Redesigning a Two-Helix Contact Surface on a Bacterial Phosphoesterase

The site on this target poses a mixed chemical problem. Greasy side chains from two helices form a patch that rewards nonpolar contact, but a lysine lies on one side and acidic residues on the other, and nearby loops add aromatic rings and exposed backbone. A binder has to cover the grease without leaving the charges unanswered. The target is a phosphoesterase from the Terrabacteria group, a kind of enzyme that cleaves phosphate ester bonds. The binder is a 66-residue minibinder.

Every structure, and every verdict on whether a swap helped, hurt or left binding alone, was computed, not measured.

Target sequence: MTNSQTFLVVSDIHGALSGAQAMEEAFSYHHADKILCLGDVLYHGPRNNLPSDYAPKEVITIMNTFKDKIIAVRGNCDAEVDQMVLNFPITADYNILFHGTHQIFMSHGHVYGPNNLPTLSAGDSFLSGHTHIPTAYEKDGILLLNPGSISLPKENHPRTYAIINEDGFTIYTLDHKQYMHTDWL

Starting binder sequence: MSKLFFKRLNVDYPGEEYAEAMMLDLYQAYLIYRYENGLDADEALKKFKNSEELKKIVDKWKKKYQ

Predicted structure:
Amino acid sequence: MTNSQTFLVVSDIHGALSGAQAMEEAFSYHHADKILCLGDVLYHGPRNNLPSDYAPKEVITIMNTFKDKIIAVRGNCDAEVDQMVLNFPITADYNILFHGTHQIFMSHGHVYGPNNLPTLSAGDSFLSGHTHIPTAYEKDGILLLNPGSISLPKENHPRTYAIINEDGFTIYTLDHKQYMHTDWL
Amino acid sequence: MSKLFFKRLNVDYPGEEYAEAMMLDLYQAYLIYRYENGLDADEALKKFKNSEELKKIVDKWKKKYQ
């Protein structure tokens, strides 16, 4: 009997309590084993009014309850001081991991991107955030994957997260309805 | 880990009982300071260290643990 792992993929929480709570709920709903966090966790950005749900202390508390489950990369809003309050590594520029035989290169997306990929082999996946726009498509033998923002969606997309499992990459809205999907290559 | 945070802000360590809660208060105030002043992370940290916002939080906590 094979017990395939389920990865929850979240990005661009930006200190929103409802985003961290949605991550927590999605982790339970899908019986996830790990969380892939693509960065921009705590800082909401300059010049915006703070929304009523901006709550970095509460976001830190939630994220730290998952310290043993989170694999993260550093986003452009994340800073060295953020590492002092988060109990899991958040400073990596990228991580490389596998679901079965499927290699996944994960980075926030502000250095590497769909038009500036790292060296990848045919069949590999490039997983990123940063744009707040969910994607799930193939180009030139590479899967280009983005879970969207669980907090601050753009371009009329809903708030989203993604699941990686043996079926591929599936993006969900916060009510757990499938929004986009691709199989593995 | 919290000791490094307090050292970075030049704030006396309050002891194990209070450290986490005080650290989170200071961190949130730093983020608000950074946001309200439109500063990058490092510039905000340098200015927050000498701010009235930091001093008010430190004074509040000193009443609890001293």

The binder's first two helices made the starting contacts. In helix 1, Leu4, Phe5 and Arg8 lay against target Met84, and Phe5 also reached Val81 and Val85. In helix 2, Leu24 covered target Lys57 and Ile60, Asp25 paired with Lys57, and Tyr27 sat among Leu42, Ile60, Asp82 and Val85. Further along, Leu31, Arg34 and Tyr35 met the target's loops. Below, "the parent sequence" means the best design so far, the one each trial modified.

Trial 1. Three swaps were made together: L4Q, Y33F and K62E. Of the two, the parent sequence and the triple variant, neither was predicted to be the better binder, so the parent sequence stayed. Binder Leu4 had rested on target Met84, and Gln4 made only a slight contact there. Positions 33 and 62 had no steady contact with the target before or after, which may be why changing them cost nothing visible.

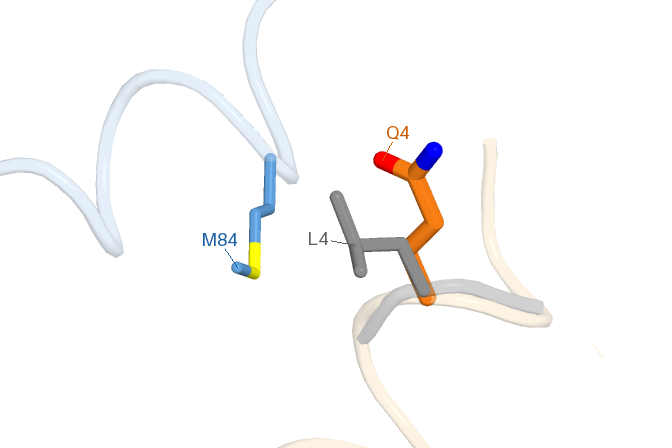
L4Q beside target Met84, with the old side chain in gray, the new one in orange and the target residue in blue. Dashes in these pictures mark polar contacts in a single prediction; a bond that most other predictions lack is treated as absent in the text.

Trial 2. The swap was R34E, in helix 2. It seemed, from the prediction, strongly unfavorable to binding when placed in the parent sequence, which was kept. Arg34 had lain against target Tyr43 and its side chain had hydrogen-bonded to the backbone of Cys77. Glu34 kept the Tyr43 contact but lost the hydrogen bond. Reversing the charge probably removed an interaction that the site depends on.

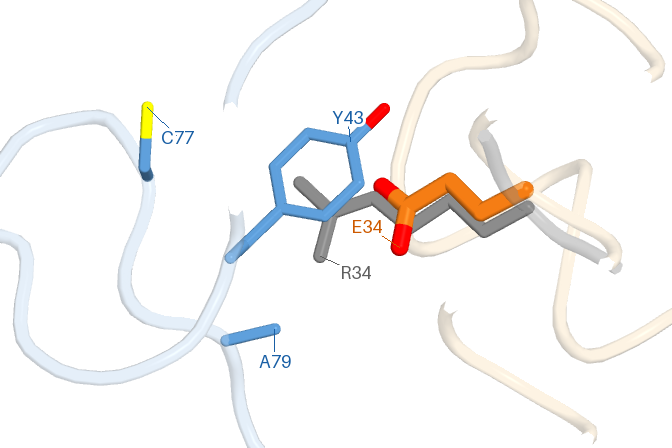
R34E with target residues Tyr43, Cys77 and Ala79.

Trial 3. The swap was Q28I, also in helix 2. It was predicted to make the binder bind the target worse, and it was not carried forward. Gln28 had touched target Pro56 and Lys57 while its side chain hydrogen-bonded to the backbone of Lys57. Ile28 still touched both residues but, being nonpolar, could not replace that bond. The neighboring salt bridge from binder Asp25 to Lys57 was lost as well.

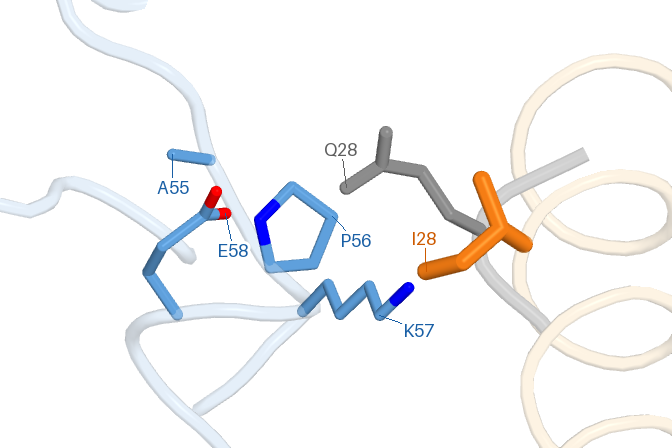
Q28I with target residues Ala55, Pro56, Lys57 and Glu58.

Trial 4. The swap was F5L, in helix 1. The resulting binder was likely tighter than the parent sequence, by prediction, and became the new parent. Phe5 had spread over target Val81, Met84 and Val85, whereas Leu5 kept only Met84. Binder Tyr27 picked up Val81, but several other contacts disappeared. The contact changes do not explain the gain; a smaller side chain may simply suit this spot better.

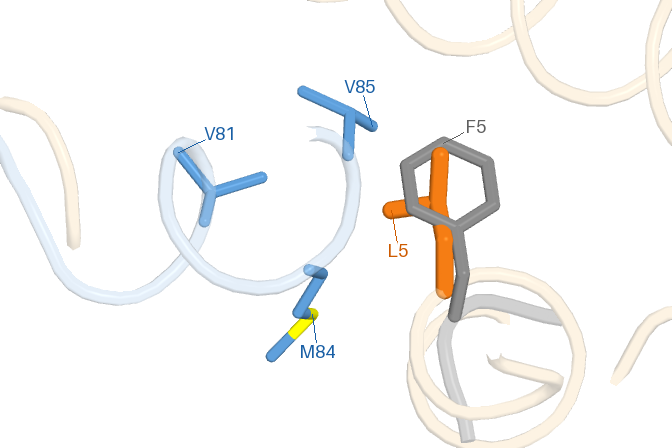
F5L with target residues Val81, Met84 and Val85.

Trial 5. The swap was D25P, within helix 2. Of the two, the parent sequence and the D25P variant, the better binder was predicted to be the parent sequence, by a wide margin, and it was retained. Asp25 had formed a salt bridge with target Lys57, and Pro25 hardly met that residue. Proline removes the charge and also tends to disrupt a helix, so either effect could lie behind the loss.

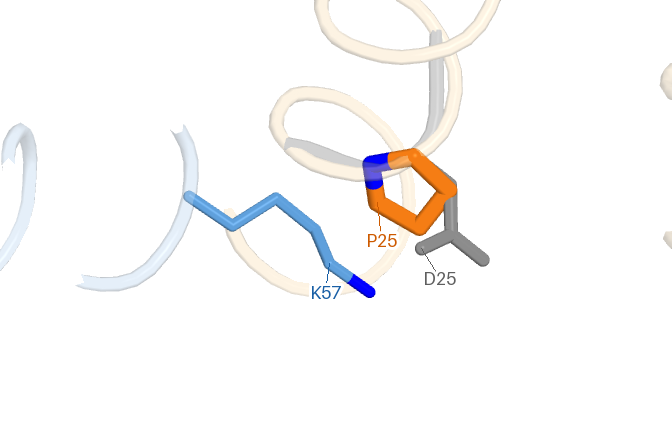
D25P with target residue Lys57.

Trial 6. The swap was R34P. It seemed, again by prediction, severely unfavorable to binding in the parent sequence, which remained in place. Arg34 now lay against target Tyr43, without the earlier hydrogen bond to Cys77. The variant's binding arrangement could not be predicted reliably, so its new contacts are unknown. Losing the long, charged side chain and placing a proline in the helix are both plausible causes.

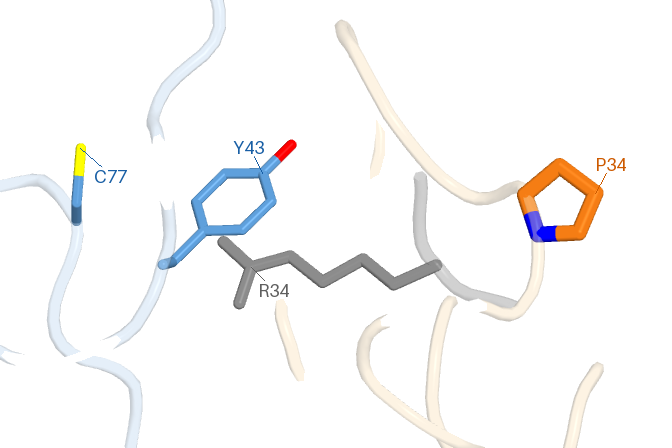
R34P with target residues Tyr43 and Cys77.

Trial 7. Three swaps came together: L4E in helix 1, with Q28K and Y35H in helix 2. The combination was predicted to make the binder bind the target better, and all three were carried forward. Glu4 kept its contact with target Met84, and Lys28 kept its contact with Lys57. The clearest change was at position 35: Tyr35 had touched His44, while His35 hydrogen-bonded to Tyr43 and lay against Tyr43, Pro46 and Leu50. Those added contacts may have helped, but the trial cannot divide the credit among the three.

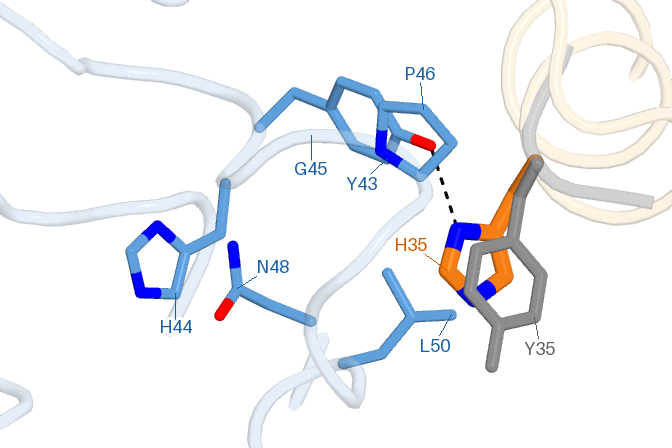
Y35H with target residues Tyr43, His44, Gly45, Pro46, Asn48 and Leu50.

Trial 8. The swap was L5V, at the helix 1 position altered in trial 4. The variant was likely a much looser binder than the parent sequence, by prediction, and Leu5 stayed. Both side chains touched target Met84, so the listed contacts do not account for so large a drop. Valine is shorter than leucine and may fill the space less well.

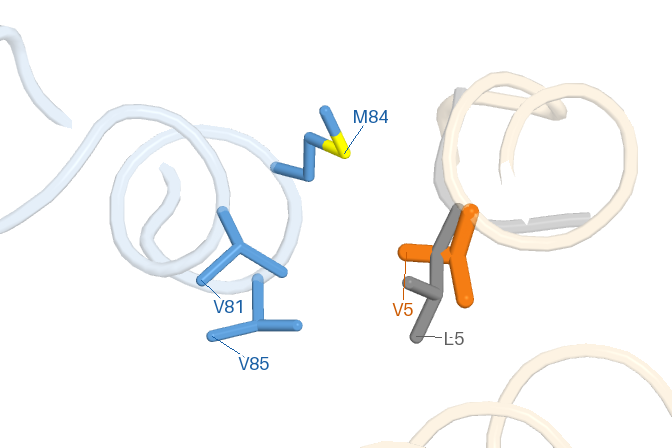
L5V with target residues Val81, Met84 and Val85.

Trial 9. The swap was L31I, in helix 2. Of the two, the parent sequence and the L31I variant, the better binder was predicted to be the variant, which became the new parent. Leu31 had rested on target Tyr43; Ile31 touched both Tyr43 and Tyr54. A nonpolar side chain branched close to the backbone may fit well between these aromatic residues.

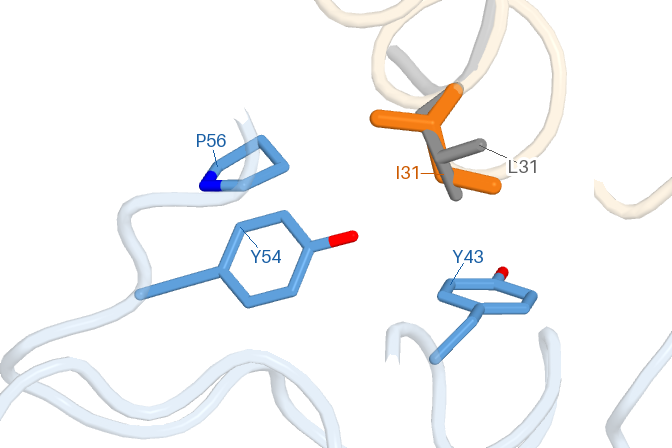
L31I with target residues Tyr43, Tyr54 and Pro56.

Trial 10. The swap was I31V, at that same position. It seemed inconsequential for predicted binding when placed in the parent sequence, so Ile31 was kept. Val31 held the same contacts with target Tyr43 and Tyr54. It is slightly smaller but has the same branching and nonpolar character, which probably explains the similar result.

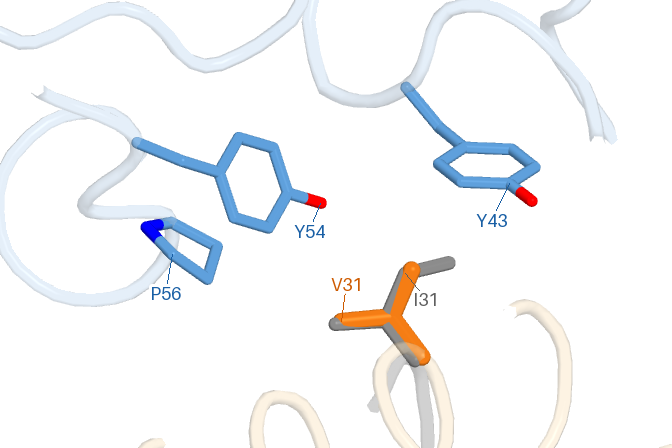
I31V with target residues Tyr43, Tyr54 and Pro56.

Trial 11. The swap was R34H. It was predicted to make the binder bind the target far worse, and Arg34 was retained. Arg34 had lain against target Tyr43, but no reliable arrangement was obtained for the variant, so its contacts cannot be compared. Histidine is shorter than arginine and usually carries little positive charge, so it may be a poor substitute here.

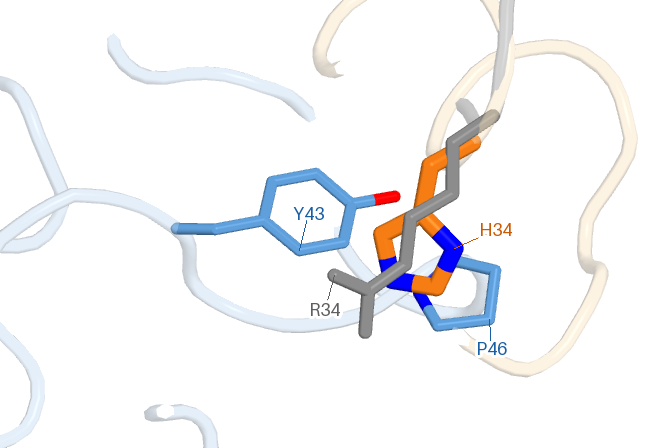
R34H, with the variant laid onto the earlier design's pose, and target residues Tyr43 and Pro46.

Trial 12. The swap was E4D, in helix 1. The variant was likely on par with the parent sequence, by prediction, and Glu4 stayed. Both acids touched target Met84. Aspartate keeps the charge and is only slightly shorter, consistent with the lack of a clear effect.

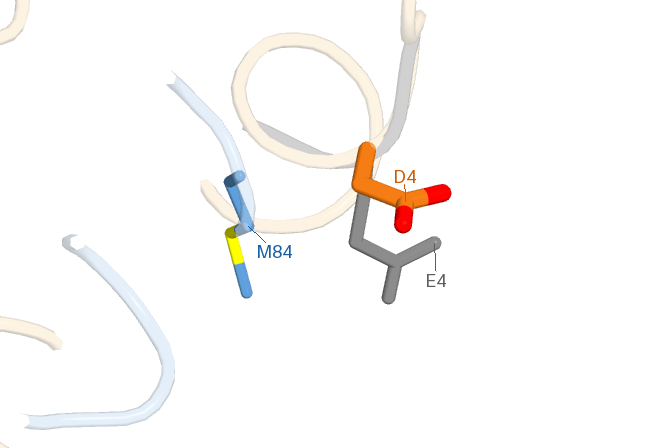
E4D with target residue Met84.

Trial 13. Three swaps were combined: E4D and R8Q in helix 1, and L24N in helix 2. Of the two, the parent sequence and the triple variant, the better binder was predicted to be the parent sequence, which was kept. Asp4 made only a faint contact with target Met84. Gln8 still touched Met84 but lost Arg8's salt bridge with Glu80, and Asn24 kept Lys57 but lost Ile60. E4D alone had made no clear difference, so suspicion falls on the other two, whose effects cannot be separated here.

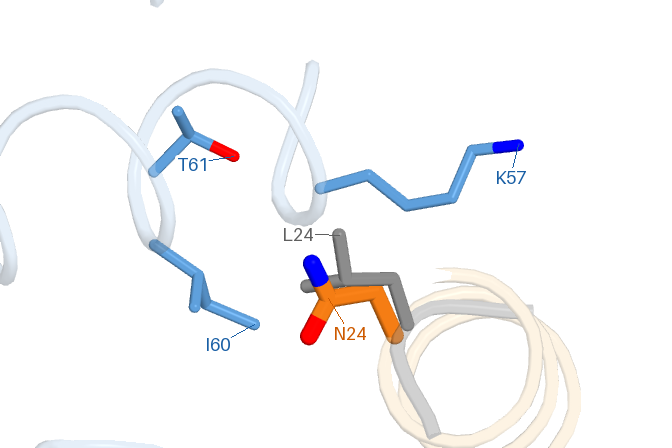
L24N with target residues Lys57, Ile60 and Thr61.

Trial 14. The swap was L24F. It seemed, by prediction, unfavorable to binding in the parent sequence, and Leu24 remained. Phe24 kept the contacts with target Lys57 and Ile60, and binder Tyr27 even gained one with Asp82. The contacts therefore do not explain the loss, though the larger ring may fit less comfortably.

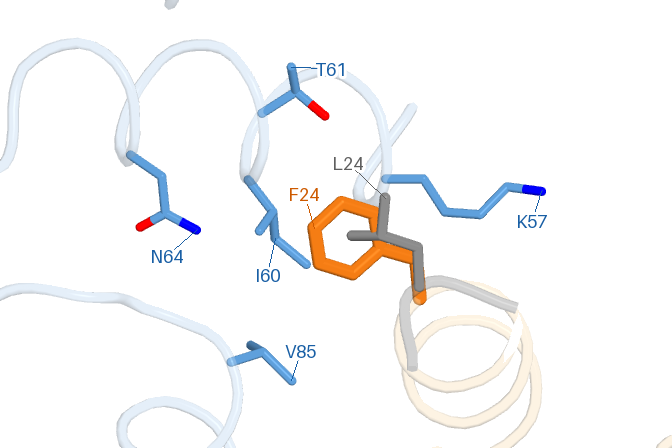
L24F with target residues Lys57, Ile60, Thr61, Asn64 and Val85.

Trial 15. Three swaps were combined: E4F, Y27E and H35G. Together they were predicted to make the binder bind the target far worse, and none was carried forward. Tyr27 had touched target Leu42, Pro56, Ile60, Val81 and Val85 and hydrogen-bonded to Asp82; His35 had engaged Tyr43, Pro46 and Leu50. No dependable arrangement emerged for the variant. Putting an acid in Tyr27's greasy surroundings, near Asp82, is a likely contributor, but the trial does not isolate it.

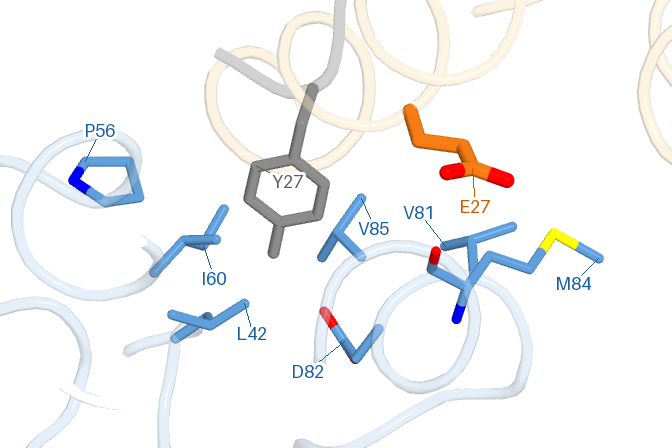
Y27E with target residues Leu42, Pro56, Ile60, Val81, Asp82, Met84 and Val85.

Trial 16. The swap was R8K, in helix 1. The variant was likely on par with the parent sequence, by prediction, so Arg8 stayed. Lys8 kept the contact with target Met84 but not the salt bridge with Glu80. Binder Asp42, whose negative charge had sat close to Glu80, also moved out of its range. Retaining a positive charge may have been enough to preserve binding.

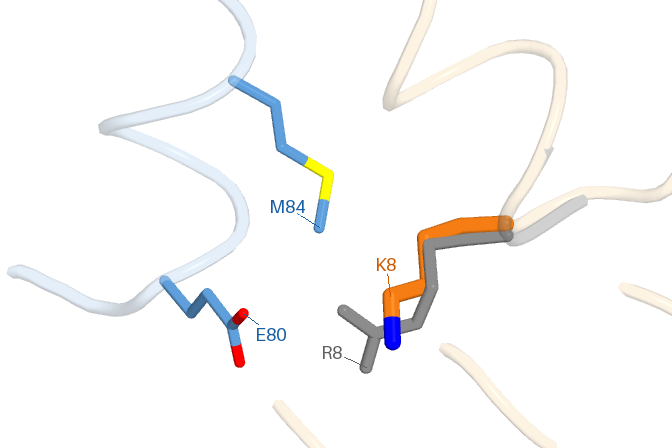
R8K with target residues Glu80 and Met84.

Trial 17. The swap was I32F, in helix 2. Of the two, the parent sequence and the I32F variant, neither was predicted to be the better binder, and Ile32 was kept. Ile32 had only grazed target Leu50 and Tyr54, whereas Phe32 lay firmly against both. The extra nonpolar contact brought no clear predicted benefit, for reasons the contacts do not reveal.

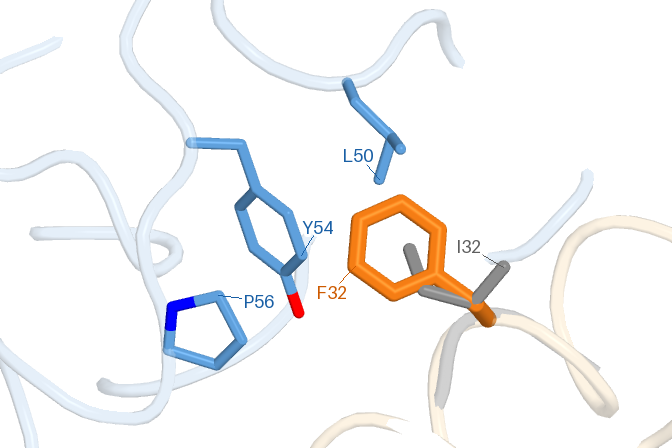
I32F with target residues Leu50, Tyr54 and Pro56.

The best design overall was therefore the parent sequence left after trial 9. It carries L4E, F5L, Q28K, L31I and Y35H, and was predicted to bind far better than the starting sequence.

Final binder sequence: MSKELFKRLNVDYPGEEYAEAMMLDLYKAYIIYRHENGLDADEALKKFKNSEELKKIVDKWKKKYQ

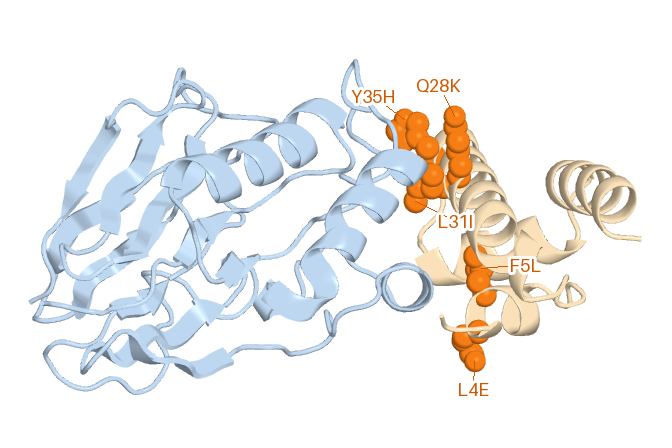
The whole final complex, with the target in pale blue, the binder in pale orange and the side chains that differ from the start as orange spheres.

What this target wants from a binder, as far as the predictions show, is a nonpolar core with well-placed charge around it. At position 5, facing target Met84, they favor leucine over both phenylalanine and valine. At position 24, over Lys57 and Ile60, leucine was favored over phenylalanine; asparagine was tried only in a losing combination. Position 31, beside Tyr43 and Tyr54, favors isoleucine, with valine about equal and leucine weaker.

Arg34, against Tyr43, is the clearest charged requirement: glutamate, proline and histidine were all predicted to be far worse. Asp25 answers Lys57, and proline there should be avoided. Position 28, near the same lysine, disfavored isoleucine; lysine was accepted as part of a winning set. At position 8, near Glu80, arginine and lysine looked equivalent, so a positive charge seems sensible, though the salt bridge itself may not be essential.

Position 4 tolerates either acid against Met84. Tyr27, with its broad contacts and its hydrogen bond to Asp82, looks worth keeping, as does His35 near Tyr43, but both were tested only alongside other swaps. Above all, the predictions caution against counting contacts: F5L touched less and was favored, while L24F kept its contacts and was not.